# Arginine and its neighbors: binding site notes for a DUF3168 protein

The most distinctive residue of this site is an arginine on a target helix, touched by both acidic and greasy side chains of the starting binder. The target is a DUF3168 domain-containing protein from unclassified Rathayibacter, and the binder is a small helical protein of 92 residues. Every structure and every binding effect on this page is computed; nothing here has been measured.

Target sequence: MAELLAEPDLVDGLIDWLPERLEQNGAKATVSGRVEDAPHVRIVDTGGTDTRDGVLVGQQITLECFGRTLTESSRLMRVSSALIRSLVGEDYLPGVIVYRVGSLGGGANSADQVTKRNRYTRTLVVDTRLTAL

Starting binder sequence: HSPEEDEAEFQELMQVNQHLIFIVEEIEKKKAKDPDSKKLLKIKKKIADAVADGKPNSELRKYIKEFLKLALKTPVAKPFNKKSKKYLKELN

Predicted starting complex, target first:
């Protein structure tokens, strides 16, 4: 069966990569695709763009950053955003080269209405190139 | 300074800080023990603590510049000198 090219698993790569970098940058937190106790960064795939020529992928991800304080949640959002932008031109993530990171808006303070958690969110558009693993 | 300008400066500083972390990783990989290498590790800790404590961008910039100036004199950091000089110029 012919192998289909698909958008890389950017989110799983980020979940594996980001925790150590957060700690190195003074913003220690757990990272996953689920809501967890603070300090925590949840990464959600909120949409992708078309794969062009089978190798270029634009993917929209949302960072939900939970802090023990509102200030900590904002710091997690700001540091996580900066670290993801630092991927541009690097091969730190398996099967993925990030060549541009944009954002949709400046970030939002949005308390979780069910749990009343301290939360900031930011949505990034991450343009990637597929590579062979 | 506007909130937008403050955020842009923070993003710039954190991008430069990633370069500093690569230098620290090289120090640790090579197990460098000279006094300058040890001081770089201390400055990196000051930067991480300042981020954790929510210190203003001016304090982060000061420590990052101190790191870069010392890194240019540090043997294990020599492979990083071109980018260190570039960042130091950009931060002035």
């Amino acid at each position: 069966m012919a192998e289909l090219l698909a958008e890389p698993d950017l989110v799983d790569g980020l979940i594996d990569w980001l925790p150590e970098r957060l700690e190195q940058n003074g913003a220690k937190a757990t990272v996953s695709g689920r809501v967890e106790d603070a300090p925590h960064v949840r990464i959600v795939d909120t949409g992708g763009t078309d794969t062009r020529d089978g190798v270029l992928v634009g993917q929209q991800i949302t960072l939900e950053c939970f802090g023990r304080t509102l200030t900590e949640s904002s710091r997690l959002m700001r540091v996580s955003s900066a670290l993801i932008r630092s991927l541009v031109g690097e091969d730190y993530l398996p099967g993925v080269i990030v060549y541009r990171v944009g954002s949709l808006g400046g970030g939002a303070n949005s308390a979780d209405q069910v749990t009343k958690r301290n939360r900031y969110t930011r949505t990034l558009v991450v343009d990637t190139r597929l590579t062979a693993l | 300074h506007s909130p937008e300008e403050d955020e842009a400066e923070f993003q710039e500083l954190m991008q430069v800080n990633q370069h500093l972390i690569f230098i620290v990783e090289e120090i640790e990989k090579k197990k460098a023990k000279d006094p300058d290498s040890k001081k770089l590790l201390k400055i990196k800790k000051k930067i991480a603590d300042a981020v954790a404590d929510g210190k203003p961008n001016s304090e982060l910039r000061k420590y990052i510049k101190e790191f870069l100036k010392l890194a240019l004199k540090t043997p294990v950091a020599k492979p990083f000198n071109k980018k260190s000089k570039k960042y130091l110029k950009e931060l002035n």

The arginine is Arg78 of the target. In the starting model, helix 1 of the binder runs along the site. Its Asp6 and Glu7 pair with Arg78, Glu7 also pairs with target Arg122, and Phe10 packs beside them. Further along, the helix meets target Asn25, Ser86, Gln24, Arg21 and Tyr92. Helix 2 of the binder covers target Asn25, Gly26 and Arg75. Each mutant below is compared with the parent sequence, meaning the best design so far.

## Helix 1, from Arg78 to Gln24

Note re E7S: it is predicted to weaken affinity for the target. In the parent sequence, binder Glu7 forms salt bridges with target Arg78 and Arg122. Ser7 has no reliably modelled position. The likely reason is charge: serine is neutral and cannot pair with either arginine. Glu7 stays.

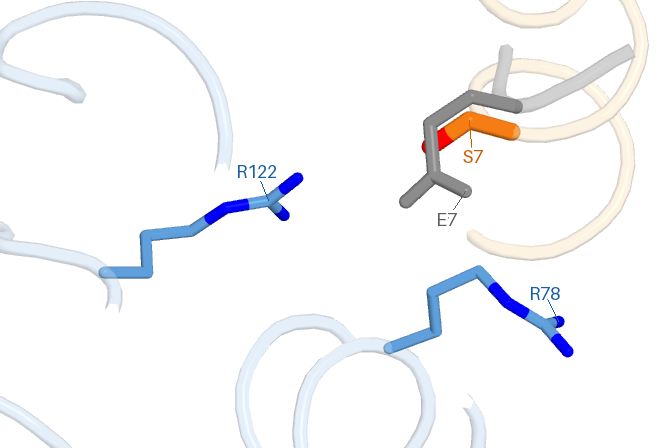
Close-up of E7S, with the old side chain in gray, the new one in orange and target residues Arg78 and Arg122 in blue. In every panel, a dashed line is a polar contact in that particular model; the description keeps to bonds found in a majority of the models.

As a result of E25R, predicted affinity decreases. Binder Glu25 pairs with target Arg21 and hydrogen-bonds to Gln24, although target Glu20 sits close by with the same charge. The model does not place Arg25 with any certainty. A positive side chain near Arg21 probably meets repulsion where Glu25 had attraction. The parent sequence is unchanged.

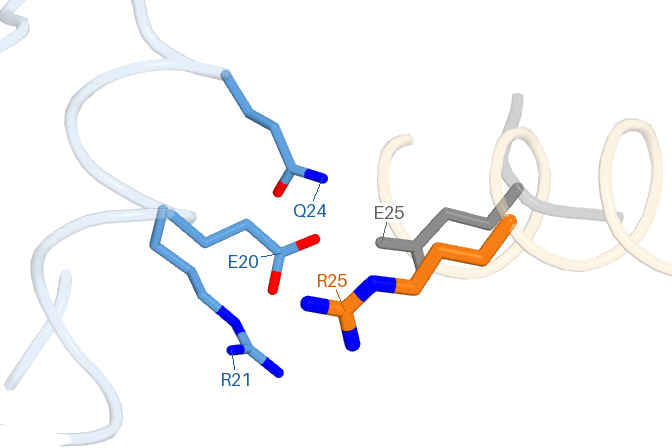
Close-up of E25R beside target residues Glu20, Arg21 and Gln24.

For the N17S variant, the predicted strength of binding grows. Binder Asn17 hydrogen-bonds to target Asn25, and Ser17 does the same. Serine is smaller but still polar, so it may keep this contact while taking up less room. Ser17 enters the parent sequence.

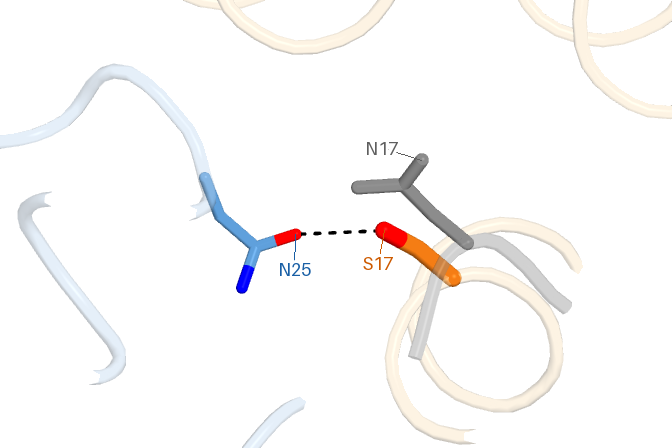
Close-up of N17S beside target residue Asn25.

Note re I21M: it is predicted to weaken affinity for the target. Binder Ile21 packs against target Gln24. Met21 keeps that contact and also reaches Arg21, so the contacts alone do not explain the loss. Ile21 remains in the parent sequence.

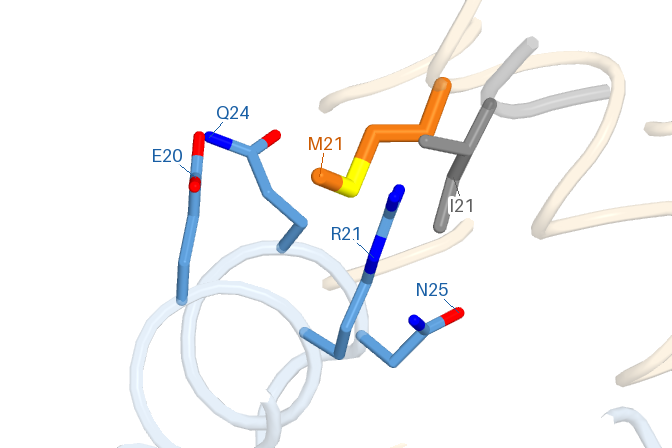
Close-up of I21M, with target residues Glu20, Arg21, Gln24 and Asn25 drawn.

## Helix 2, over Gly26 and Arg75

As a result of V51L, predicted affinity decreases. Binder Val51 packs on target Asn25, and its backbone hydrogen-bonds to Arg75. Leu51 still packs on Asn25, but the backbone bond is gone. Elsewhere, binder Glu25 gains a hydrogen bond to target Gln24. The bulkier leucine may disturb how the helix sits, and the gain does not make up for it. Val51 is kept.

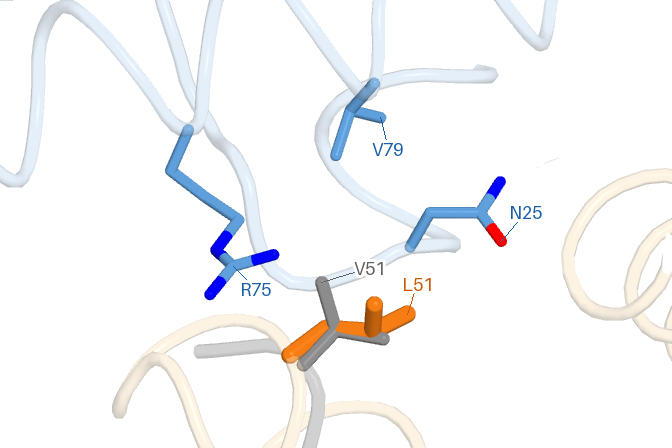
Close-up of V51L beside target residues Asn25, Arg75 and Val79.

For the A52M variant, the predicted strength of binding shrinks greatly. Binder Ala52 lies against target Gly26, and its backbone hydrogen-bonds to Arg75. Met52 has no dependable position in the model, so neither contact can be counted on. The contacts show what is at stake but not why methionine fails to settle. Ala52 stays in the parent sequence.

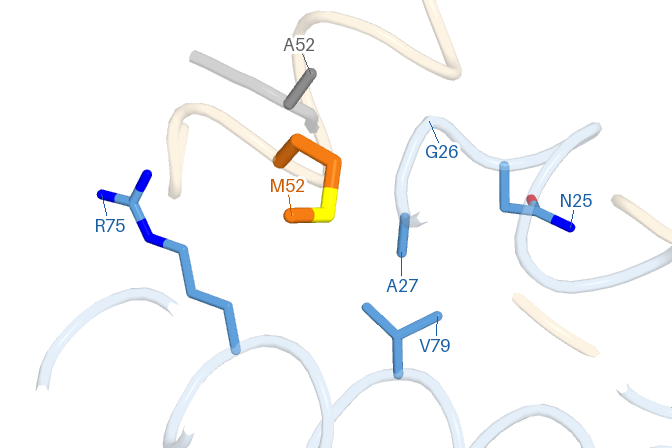
Close-up of A52M, with target residues Asn25, Gly26, Ala27, Arg75 and Val79 drawn.

Note re S17L/G54Y: together, the changes are predicted to weaken affinity for the target severely. Binder Ser17 hydrogen-bonds to target Asn25, while Gly54, in a loop, makes only slight contact with Arg75. Neither Leu17 nor Tyr54 is placed convincingly. Leucine cannot replace serine's hydrogen bond, which may contribute, but the two changes come together and the blame cannot be divided. Both are dropped.

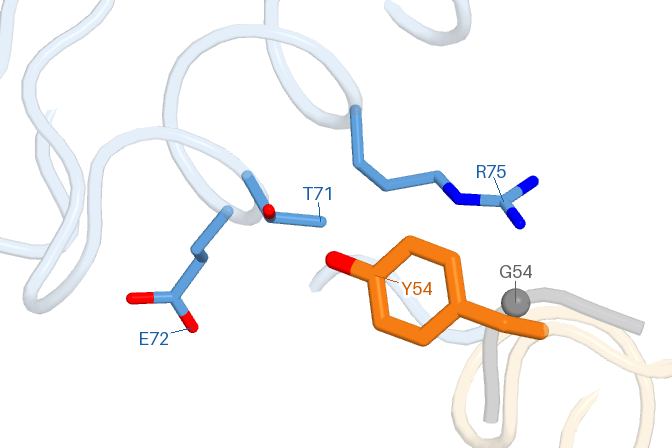
Close-up of G54Y from the S17L/G54Y mutant, beside target residues Thr71, Glu72 and Arg75.

## Helix 1, around Tyr92 and Leu83

As a result of F22L/E25T, predicted affinity increases. Binder Phe22 packs on target Tyr92, and the smaller Leu22 still does. Glu25 pairs with target Arg21 but lies near the like-charged Glu20; Thr25 has no lasting contact with the target. Losing the repulsion from Glu20 may offset the lost salt bridge, though the mutant does not show which change helps. Leu22 and Thr25 both join the parent sequence.

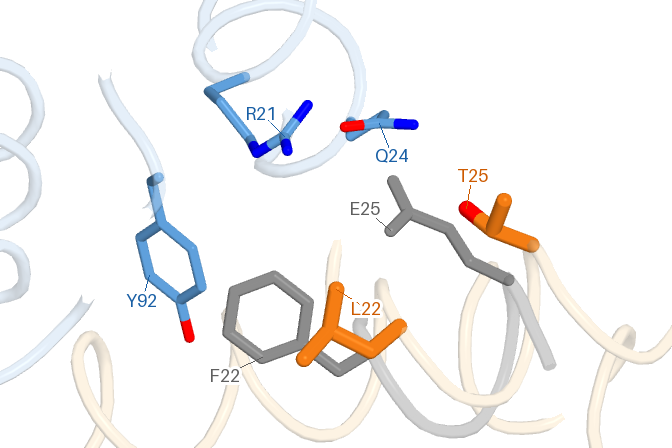
Close-up of F22L/E25T beside target residues Arg21, Gln24 and Tyr92.

For the H19F variant, the predicted strength of binding shrinks. Neither His19 nor Phe19 of the binder has a stable contact with the target. The one recorded difference is that binder Met14 now packs on target Asn25, which would not suggest a loss. The contacts leave this result unexplained, and His19 stays.

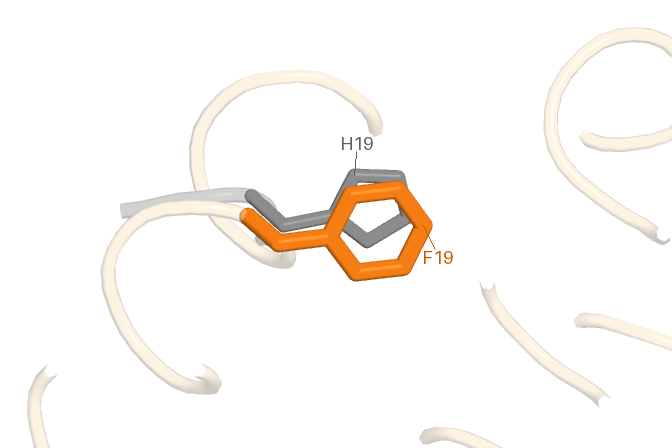
Close-up of H19F, where no target residue is near enough to be drawn.

Note re F10L: it is predicted to weaken affinity for the target. Binder Phe10 packs on target Arg78, Val79 and Ala82; Leu10 keeps Arg78 and Ala82 but loses Val79. Binder Met14 gains contact with Asn25 and Leu83. Against that, binder Glu7 loses its salt bridge with Arg78, Gln15 leaves Ser86 and Gln18 leaves Leu83. Leucine is smaller than phenylalanine and probably fills this spot less well. Phe10 is retained.

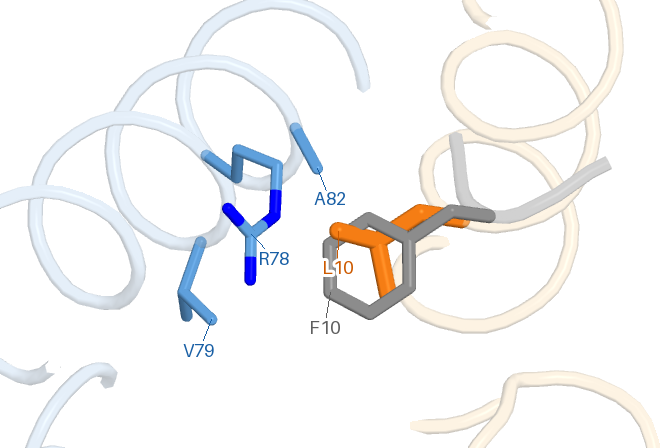
Close-up of F10L beside target residues Arg78, Val79 and Ala82.

As a result of Q18R, predicted affinity decreases sharply. Binder Gln18 hydrogen-bonds to target Asn25 and packs on Leu83. Arg18 finds no trustworthy position. With target Arg21 nearby, a second positive charge is a plausible problem. Gln18 holds its place in the parent sequence.

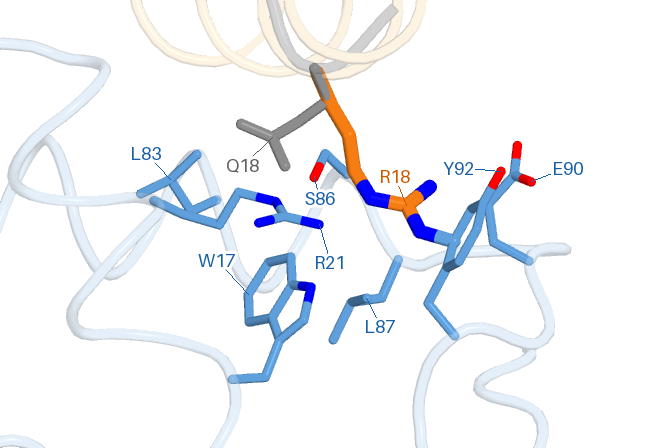
Close-up of Q18R, with target residues Trp17, Arg21, Leu83, Ser86, Leu87, Glu90 and Tyr92 drawn.

For the I21N variant, the predicted strength of binding shrinks. Binder Ile21 packs on target Gln24; Asn21 does too, and adds a hydrogen bond to it. Binder Gln11 also gains a hydrogen bond to the backbone of target Ala82. These extra bonds do not pay off in the prediction, perhaps because asparagine gives up isoleucine's greasy surface. The parent sequence keeps Ile21.

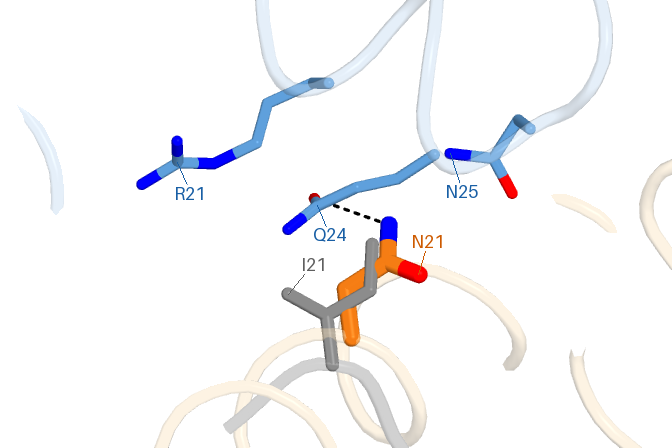
Close-up of I21N beside target residues Arg21, Gln24 and Asn25.

## The acidic end, facing Arg78 and Arg122

Note re D6T/E7L: the pair is predicted to weaken affinity for the target severely. Binder Asp6 makes only marginal contact with target Arg78 in this parent sequence, while Glu7 pairs with both Arg78 and Arg122. Thr6 and Leu7 are both poorly defined in the model. The mutant removes two negative charges facing arginines, a likely cause, but it does not separate the two changes. Neither is carried forward.

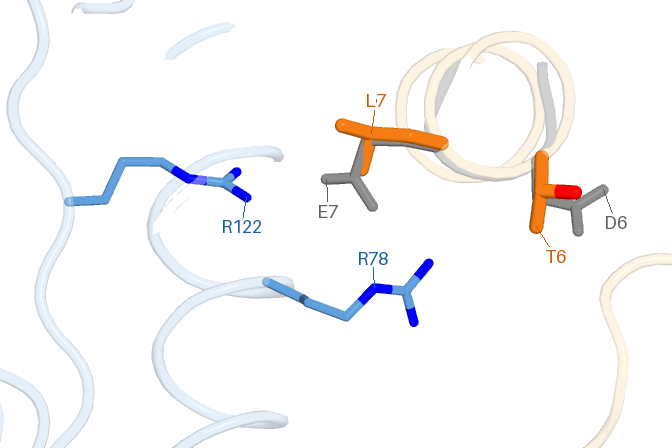
Close-up of D6T/E7L laid onto the earlier design's pose, beside target residues Arg78 and Arg122.

As a result of Q11L, predicted affinity decreases. Binder Gln11 packs on target Ala82 and Arg85, and Leu11 packs on the same residues, while binder Met14 gains contact with Asn25. The contacts therefore do not account for the loss. One possibility is that leucine gives up glutamine's ability to hydrogen-bond. Gln11 stays.

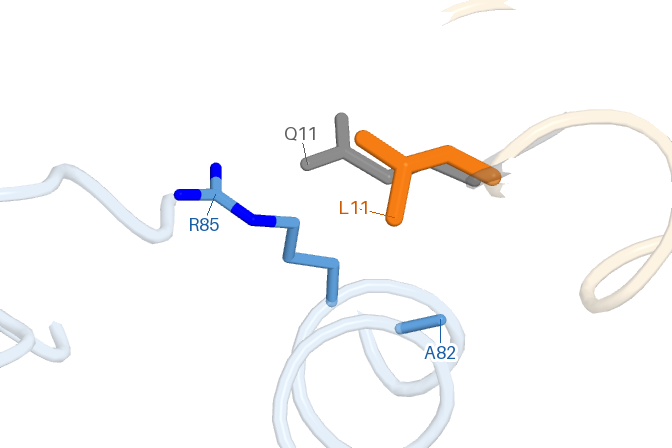
Close-up of Q11L beside target residues Ala82 and Arg85.

For the E7R variant, the predicted strength of binding shrinks greatly. Binder Glu7 again starts from salt bridges with target Arg78 and Arg122, and Arg7 has no settled place in the model. The change swaps attraction for probable repulsion, since all three side chains would be positive. Glu7 remains.

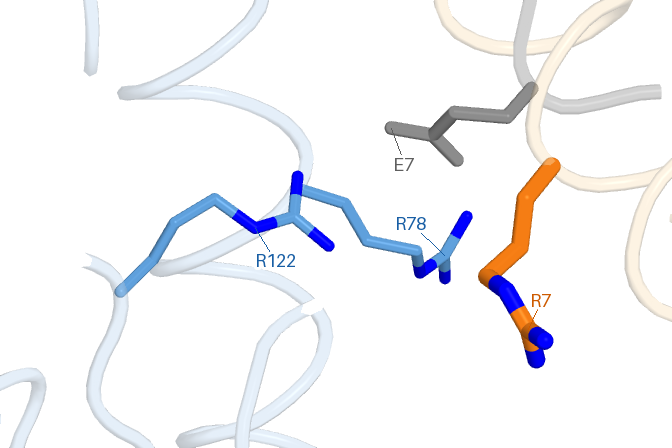
Close-up of E7R beside target residues Arg78 and Arg122.

## Position 18, helix 2 and the helix 1 edges

Note re Q18M: it is predicted to improve affinity for the target. Binder Gln18 hydrogen-bonds to target Asn25 and packs on Leu83. Met18 gives up the hydrogen bond but packs across Trp17, Arg21, Leu83, Ser86 and Tyr92. A flexible, greasy side chain seems to suit this mixed surface. Met18 enters the parent sequence.

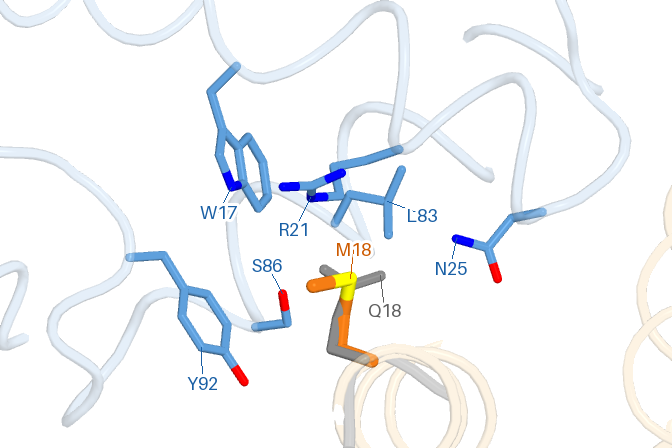
Close-up of Q18M, with target residues Trp17, Arg21, Asn25, Leu83, Ser86 and Tyr92 drawn.

As a result of M18S/A52F, predicted affinity decreases sharply. Binder Met18 loses its broad packing, and Ser18 has only a hydrogen bond to target Ser86. Phe52 keeps Ala52's contact with Gly26 and its backbone hydrogen bond to Arg75, but the backbone of neighboring Val51 loses its own bond to Arg75. Serine is probably too small to cover Met18's surface, yet Phe52 may share the blame. Both changes are discarded.

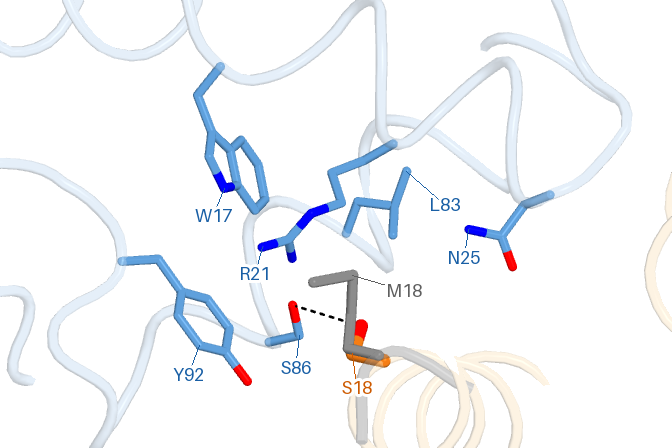
Close-up of M18S from the M18S/A52F mutant, beside target residues Trp17, Arg21, Asn25, Leu83, Ser86 and Tyr92.

For the A52E variant, the predicted strength of binding persists, about level with the parent sequence. Binder Glu52 still packs on target Gly26, and its backbone still hydrogen-bonds to Arg75, which fits the unchanged outcome. Glutamate is about as long as methionine, so length alone does not explain the A52M result. With no gain to adopt, Ala52 stays.

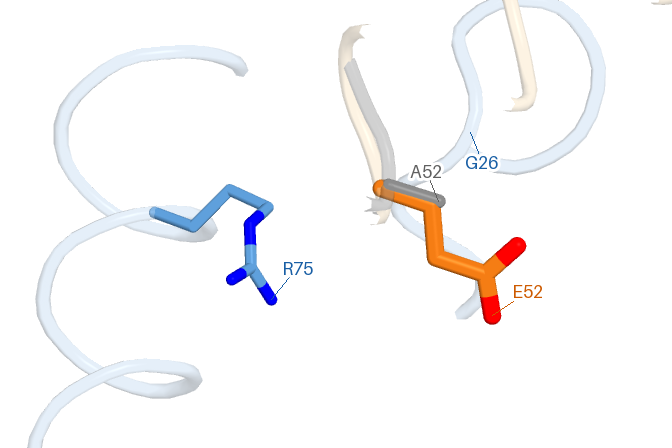
Close-up of A52E beside target residues Gly26 and Arg75.

Note re D6E/L22F: the double mutant is predicted to weaken affinity for the target. Binder Asp6 pairs with target Arg78, but Glu6 has no lasting contact there despite carrying the same charge. Leu22 and Phe22 both pack on Tyr92. The longer acid may suit this spot less well, though the two changes are not tested apart. The parent sequence keeps Asp6 and Leu22.

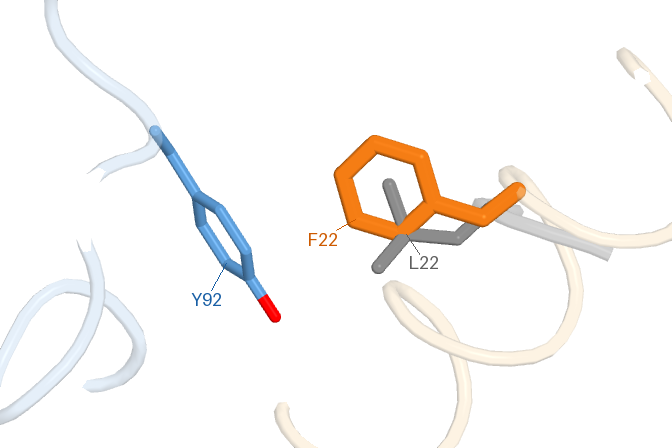
Close-up of L22F from the D6E/L22F mutant, beside target residue Tyr92.

## The final design

The overall best is the Q18M mutant, which carries N17S/Q18M/F22L/E25T relative to the start. Its predicted affinity is far better than that of the starting design.

Final binder sequence: HSPEEDEAEFQELMQVSMHLILIVTEIEKKKAKDPDSKKLLKIKKKIADAVADGKPNSELRKYIKEFLKLALKTPVAKPFNKKSKKYLKELN

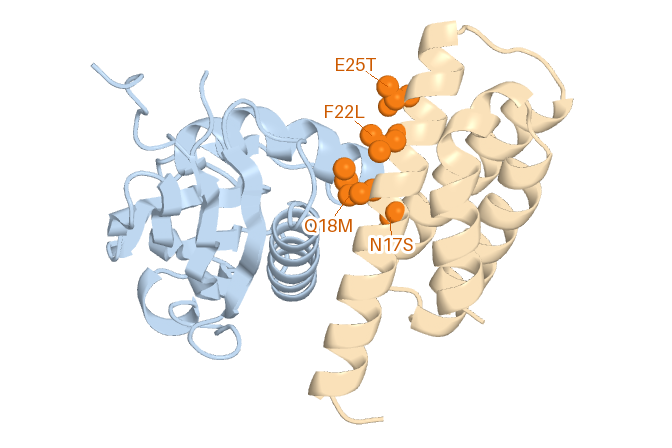
The whole final complex, with the target in pale blue, the binder in pale orange and the side chains that differ from the start as orange spheres.

## What this target wants from a binder

The predictions favor an acid at binder position 7, facing target Arg78 and Arg122: serine and arginine each lose there, and leucine loses alongside D6T. Aspartate at position 6 looks useful too, but it was only changed together with other residues.

Beside the acids, they favor a large aromatic at position 10 and glutamine at 11. Position 17 suits a small polar residue that can bond to target Asn25. Position 18 favors a long, greasy, uncharged side chain that spreads from Trp17 to Tyr92; arginine is best avoided there. Isoleucine is preferred at 21, over both methionine and asparagine.

Leucine at 22 and threonine at 25 arrive together, so their separate value stays open. Arginine at 25, near target Arg21, is a poor choice.

On helix 2, valine at 51 and alanine at 52 keep their backbones bonded to target Arg75. Position 52 tolerates glutamate but not methionine, and phenylalanine is doubtful because it was tried only with M18S.

The broader lesson is to match acids to the target's arginines, keep added positive charge away from them, and judge a change by more than its new contacts: several mutants gain contacts and are still predicted to bind less well.